A binder for this site on RNA polymerase subunit sigma-24, from an unclassified Aeromicrobium, faced a chemically mixed surface. Leucines, a valine and a tryptophan offered nonpolar packing, but they lay among histidines, arginines and acidic residues that are costly to bury without polar partners. The structures here were computed, and every gain or loss in binding is a prediction rather than a measurement.

Target sequence: MDVAPPPAELPTLDELYRANRLHMVRLAMLLVDDVATAEDVVQDAFAGVAKAWARLESEAAMRAYLRTCVVNTARSVLRRRRTARSYVPPLSPTAPGADEAAVLSEEHREVIEALGTLPQRQREVLVLRHWSSLSEAEVAETLGISRGTVKSSSSRGLAALRSALATRPDRPSPATPDSRDEN

Starting design, a 94-residue minibinder: SDRAERLIAYLRAQQALAELGPQPSEESLARLFRSLAEAGGGPDERRMSELARRLFEDPSSASSVARELQRRYPSSGSEVARALERRAERRARR

Modelled complex:
């Protein structure tokens, strides 16, 4: 009996994992506030992709499914934390391993801090729109909200970032010191 | 450039980097480099387009392009520079 093999053009699960793991951990870090939780979220998401493998027909569909799993798992964690009342976020991120050092560059930590000041919905919309390059319709589907709400949340998220950054000292980038002496 | 807009540009640059294939198009490279420059607070569309064209037309230029991006944008460009170097190293081992 001839059983049709999977299409040769699709990645194996191992290839998908290697190509996407760090990017998805960095995505999860933008949604939850500690590395260990972000890694657990991504691990659960890949288990979900493995279960759905046979019905996913393109690498783009596999990445979209993985992204949705990551977002939904992260939202579930945040929901549980809100109801637990006793949860205390870490004062600083857990020290990473070697792979996490590459994930947690100084630039990425600054982004995590800034996005962490936003209401959850605004943060999710900005992350999905700009990190995941989803259309407004795709964000609306992922989050279960209207496209109008996606649009207003994006606008308000950007305004909230401007407000938060205006009340805090600008973090020095590792730019040359010469450009900073005049003022 | 607005700090919030630079943060958004950083997110776009990281996504553009993650989406690069083994033979990226000139446009995908230009999109990445422009987002980097925007994130670093010093946009230079002409230079970013020139770097993208150079790398697209001559993949062996990856190290020189990476060094220039890192020099111009030490914060926003460091991960992209490392990624370009790693891609060049994998190509050289073949």
């Amino acid at each position: 009996m001839d059983v049709a093999p999977p299409p040769a053009e699709l990645p194996t699960l191992d290839e998908l994992y290697r190509a996407n793991r760090l990017h998805m951990v960095r995505l999860a870090m933008l949604l939850v506030d500690d590395v260990a939780t972000a890694e657990d979220v991504v691990q659960d998401a890949f288990a979900g992709v493995a279960k759905a493998w046979a019905r996913l027909e393109s690498e783009a569909a596999m990445r979209a499914y993985l992204r949705t799993c990551v977002v939904n798992t992260a939202r579930s964690v945040l929901r549980r934390r809100r109801t637990a009342r006793s949860y205390v976020p870490p004062l600083s991120p857990t020290a990473p391993g070697a792979d996490e050092a590459a994930v947690l560059s100084e630039e990425h930590r600054e982004v995590i801090e800034a996005l962490g000041t936003l209401p959850q919905r605004q943060r999710e919309v900005l992350v999905l729109r700009h990190w995941s390059s989803l259309s407004e319709a795709e964000v609306a589907e992922t989050l279960g909200i209207s496209r109008g709400t996606v649009k207003s949340s994006s606008s308000r998220g950007l305004a909230a970032l401007r407000s938060a950054l205006a009340t805090r000292p600008d973090r020095p980038s590792p730019a040359t010191p010469d450009s900073r002496d005049e003022n | 450039s607005d700090r919030a807009e630079r943060l958004i540009a950083y997110l776009r640059a990281q996504q553009a980097l993650a989406e690069l294939g083994p033979q990226p198009s000139e446009e995908s490279l230009a999109r990445l480099f422009r987002s980097l420059a925007e994130a670093g607070g010093g946009p230079d569309e002409r230079r970013m387009s020139e770097l993208a064209r150079r790398l697209f037309e001559d993949p062996s230029s990856a190290s020189s392009v990476a060094r220039e991006l890192q020099r111009r944008y030490p914060s926003s460009g460091s991960e992209v520079a490392r990624a370009l170097e790693r891609r060049a190293e994998r190509r050289a081992r073949r």

The binder met the target mainly through its first helix, with E79 reaching in from helix 5. Each mutant was compared with the baseline, meaning the best design up to that point.

## Mutant 1: Q14I

Q14, on the binder's first helix, hydrogen-bonded to target R26 and lay against W131. With isoleucine there, the design underperformed in silico. No reliable binding pose emerged, so its new contacts were unknown. Isoleucine has no side-chain hydrogen-bond acceptor, and the loss probably reflected the missing partner for R26.

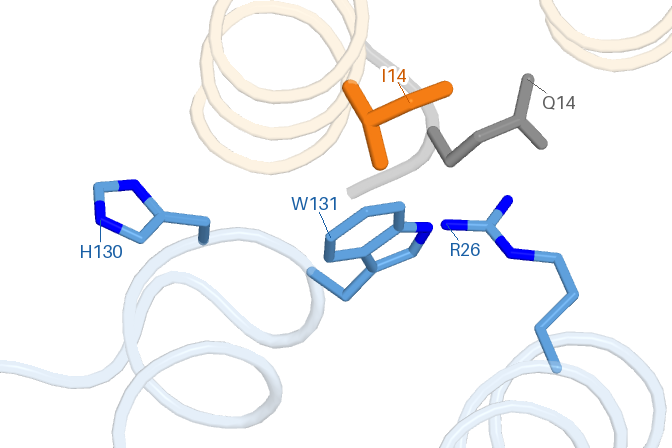
Q14I near target R26, H130 and W131, with the old side chain gray, the new one orange and target residues blue. Only one of the repeated predictions is pictured each time, with dashes for its possible hydrogen bonds; a bond that most other predictions lack is treated as absent in the text.

## Mutant 2: R6L

Binder R6, also on helix 1, only grazed target D170. The leucine mutant underperformed by a large margin in silico and could not be docked with confidence. So faint a contact did not explain the drop, though the arginine may have helped through longer-range charge attraction or by stabilizing its own helix.

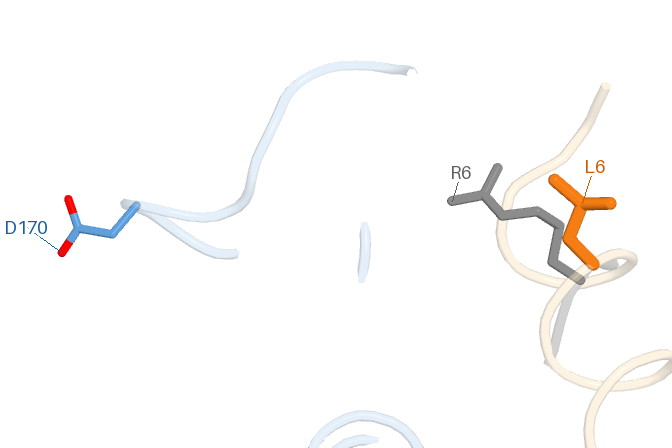
R6L beside target D170.

## Mutant 3: R6G

The same arginine, at the fringe near D170, was changed to glycine. This mutant underperformed the baseline in silico, though less severely than the leucine, and its pose was also uncertain. Since a greasy side chain and no side chain both fell short, the likelier cause was the loss of arginine itself.

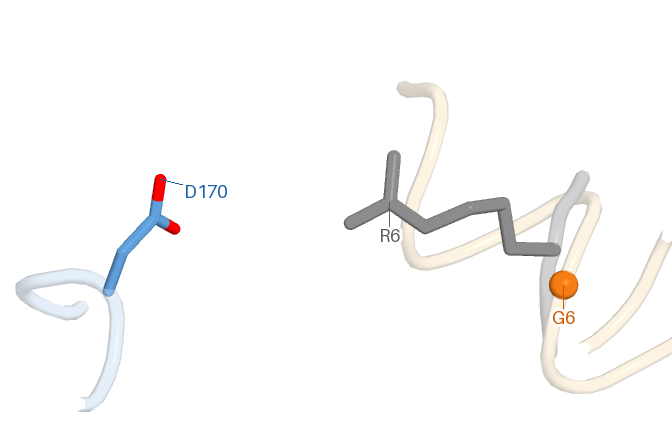
R6G beside target D170.

## Mutant 4: R12L and S78D

R12 on binder helix 1 rested against target H130 and hydrogen-bonded to it, while S78 on helix 5 had no lasting contact with the target. Together the mutations underperformed heavily in silico, leaving no dependable pose. Leucine could not have kept the bond to H130, which made it a plausible cause, but neither mutation was tested alone.

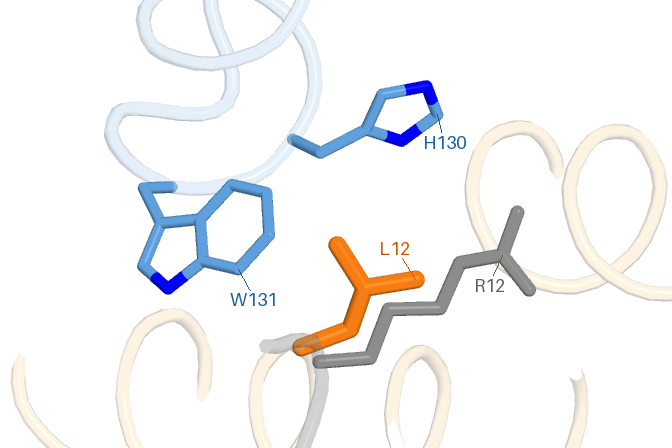
R12L with target H130 and W131.

## Mutant 5: S76D

S76 sat in a binder loop, just brushing target E107. In silico, the aspartate version underperformed, and its placement on the target was unresolved. A new negative charge close to a glutamate may have been repelled.

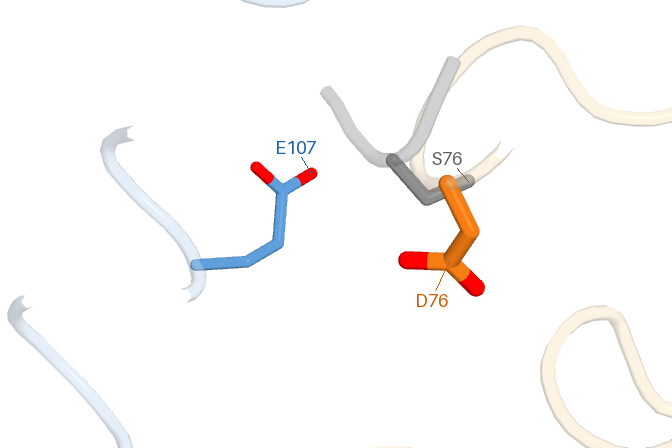
S76D near target E107.

## Mutant 6: L11Y

L11, midway along the binder's first helix, nestled against target L30, H130 and W131. Tyrosine underperformed it in silico and yielded no trustworthy pose. The pocket seemed to suit a medium-sized aliphatic side chain, and a rigid ring tipped with a hydroxyl may have been too large or too polar.

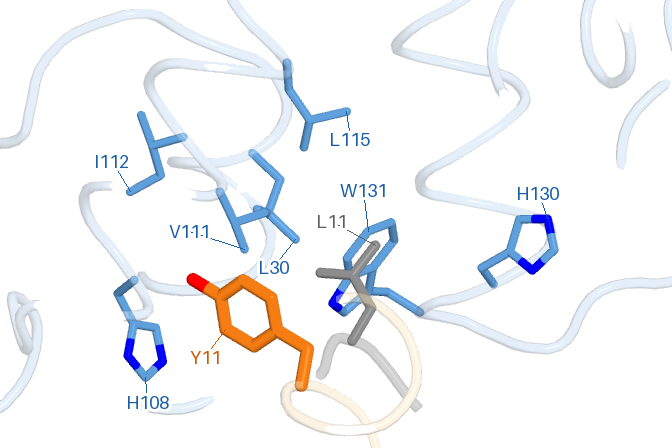
L11Y among target L30, H108, V111, I112, L115, H130 and W131.

## Mutant 7: R3W

Near the start of helix 1, binder R3 hydrogen-bonded to the backbone of target L165 and R168, leaned on L165 and D170, and formed a salt bridge with D170. The tryptophan mutant badly underperformed in silico, with no well-defined pose. An indole has neither arginine's charge nor its flexible set of hydrogen-bond donors, so it probably could not sustain that network.

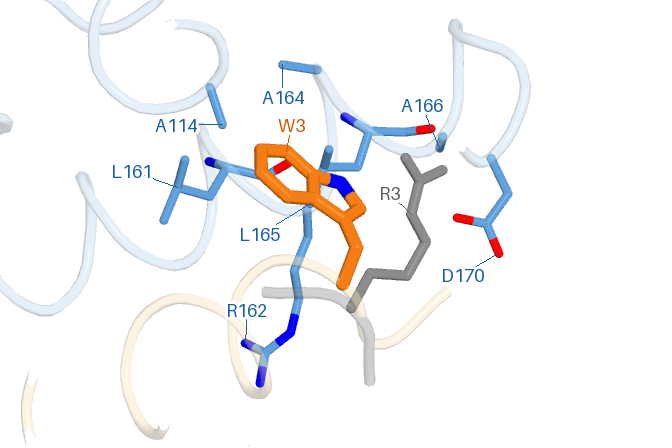
R3W, laid onto the earlier design's pose, with target A114, L161, R162, A164, L165, A166 and D170.

## Mutant 8: G42P and S76T

Both mutations fell in binder loops, where G42 made no consistent target contact and S76 skimmed E107. The pair underperformed in silico, and the model did not settle on a pose. Proline might have strained one loop, or threonine's methyl group crowded the other, but their effects could not be separated.

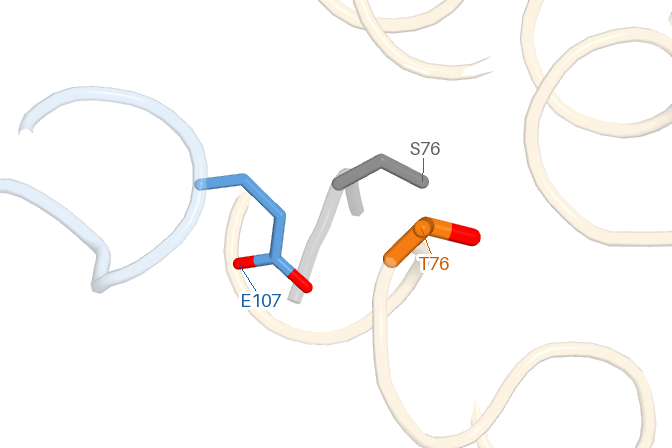
S76T near target E107.

## Mutant 9: Q14S

Binder Q14, which bonded to target R26 and lay on W131, was shortened to serine. The result underperformed in silico, without a reliable pose. Read alongside the isoleucine mutant, this suggested that neither polarity nor bulk was enough alone. Glutamine probably supplied both the length to cover W131 and an amide that reached R26.

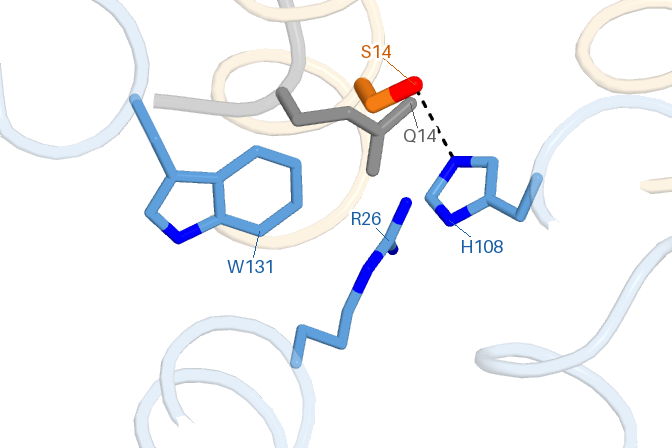
Q14S with target R26, H108 and W131.

## Mutant 10: Q15G

The next residue on helix 1, Q15, hydrogen-bonded to target H23 and pressed against W131. Glycine outperformed it in silico, and this mutant became the baseline. G15 made only a glancing contact with W131, but binder Y10 gained a hydrogen bond to the backbone of target H108, and binder E19 a salt bridge with target R67. Removing the side chain may have let the helix seat better, outweighing both the lost bond and glycine's poor helix propensity.

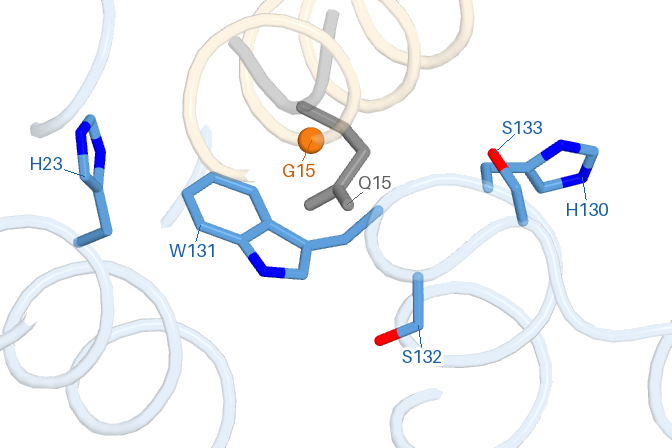
Q15G with target H23, H130, W131, S132 and S133.

## Mutant 11: G15R

Binder G15, in marginal contact with target W131, was replaced by arginine. The mutant underperformed the glycine baseline in silico. R15 lay against W131 and S133 and hydrogen-bonded to S133, but the binder shifted and E19 lost its salt bridge with R67. As with glutamine, a long side chain here appeared to win local contacts at the expense of the overall fit.

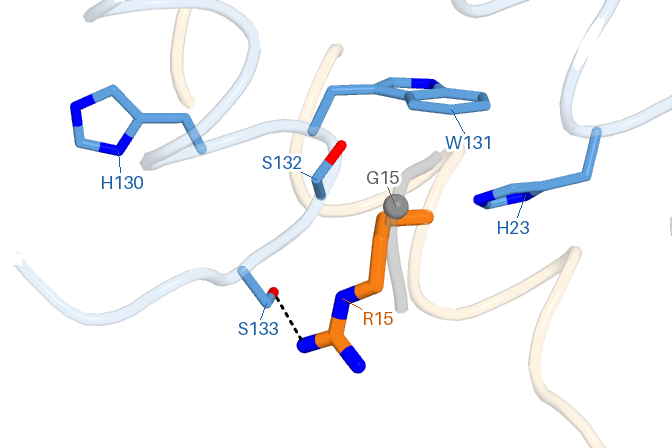
G15R with target H23, H130, W131, S132 and S133.

## Mutant 12: L11S

Binder L11, originally packed against target L30, H130 and W131, was cut down to serine. This design underperformed severely in silico, and no pose could be assigned with confidence. Serine probably left the nonpolar pocket unfilled. With tyrosine also falling short, the position seemed to need leucine's size as well as its hydrophobicity.

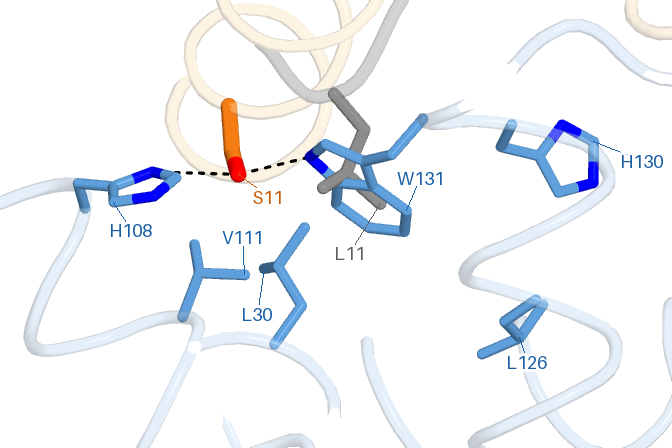
L11S among target L30, H108, V111, L126, H130 and W131.

## Mutant 13: E5S and E45S

E5 on binder helix 1 had begun in a salt bridge with target R162 but scarcely reached it in the current baseline, and E45 on helix 3 had no stable target contact. The double mutant outperformed the baseline in silico, so both mutations were carried forward. S5 hydrogen-bonded to R162, while S45 still made no regular contact. The new bond or the reduced negative charge may have helped, and neither mutation could be credited alone.

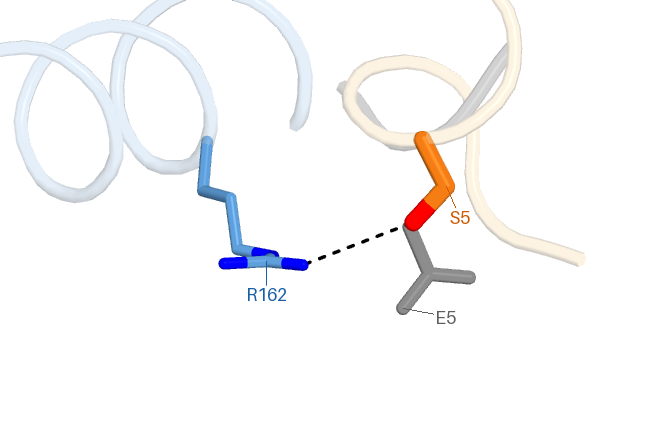
E5S beside target R162.

## Mutant 14: S35N

S35, on binder helix 2, had no persistent contact with the target. Asparagine there outperformed serine in silico and was kept in the new baseline. N35 did not engage the target either, and the only new feature was binder R3 lying near the like charge of target R168. The contacts did not account for the gain.

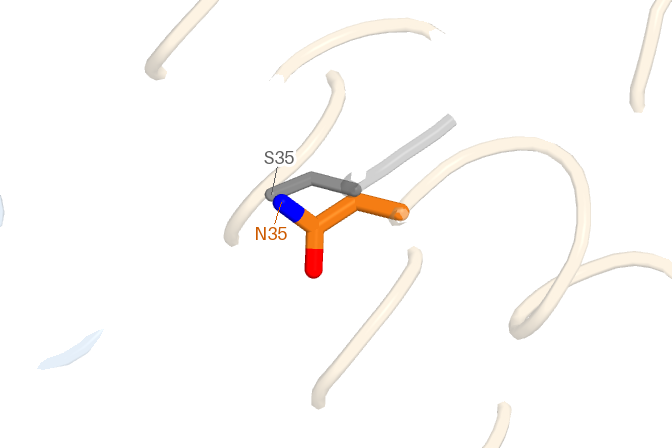
S35N, with no target residue close enough to be drawn.

## Mutant 15: G40A

G40, further along binder helix 2, likewise lacked any steady contact with the target. The alanine mutant roughly matched the baseline in silico and was not adopted. A40 stayed out of the interface, yet the pose moved. Binder R3 gained a salt bridge with target E110, Y10 a hydrogen bond to E107, and L11 traded W131 for L115. These changes apparently balanced out.

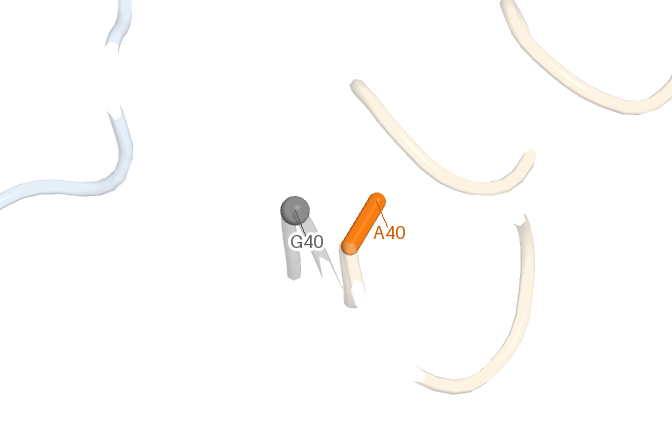
G40A, with no target residue near enough to be shown.

## The final design

The best design overall was mutant 14, carrying E5S, Q15G, S35N and E45S. It outperformed the starting design by a wide margin in silico, and its interface was confidently predicted, although the S5 bond to R162 was not among its steady contacts.

Final sequence: SDRASRLIAYLRAQGALAELGPQPSEESLARLFRNLAEAGGGPDSRRMSELARRLFEDPSSASSVARELQRRYPSSGSEVARALERRAERRARR

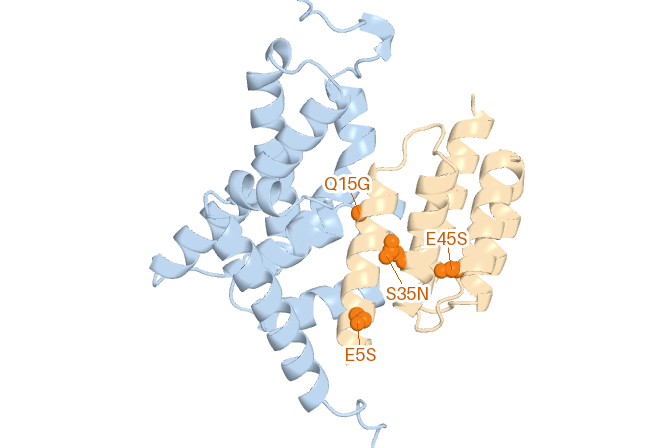
The final complex, with the target pale blue, the binder pale orange and side chains that differ from the start as orange spheres.

## What this target wanted

The predictions favored a helix with a nonpolar face and long polar side chains along its edges. Binder L11 packed against target H130 and W131, Q14 reached R26 across W131, and R3 bonded to the backbone of L165. Every replacement tried at these positions lowered predicted binding, as did replacing R6 despite its slight contact. The arginine at 12, bonded to H130, also looked worth keeping, though it was only changed as part of a pair.

Other contacts appeared in the final model but were never tested. Binder A4, L7 and I8 covered the patch around target V111, L115, L158 and L161, while Y10 hydrogen-bonded to R26 and H108. Binder L17 and A18 rested on H23, and E19 and E79 formed salt bridges with R67 and R26 respectively.

At position 15, the predictions preferred glycine to either long side chain, even though both made hydrogen bonds. They argued against a small polar or bulky aromatic residue at 11, a shorter or nonpolar one at 14, tryptophan at 3, and an acid at 76 beside target E107.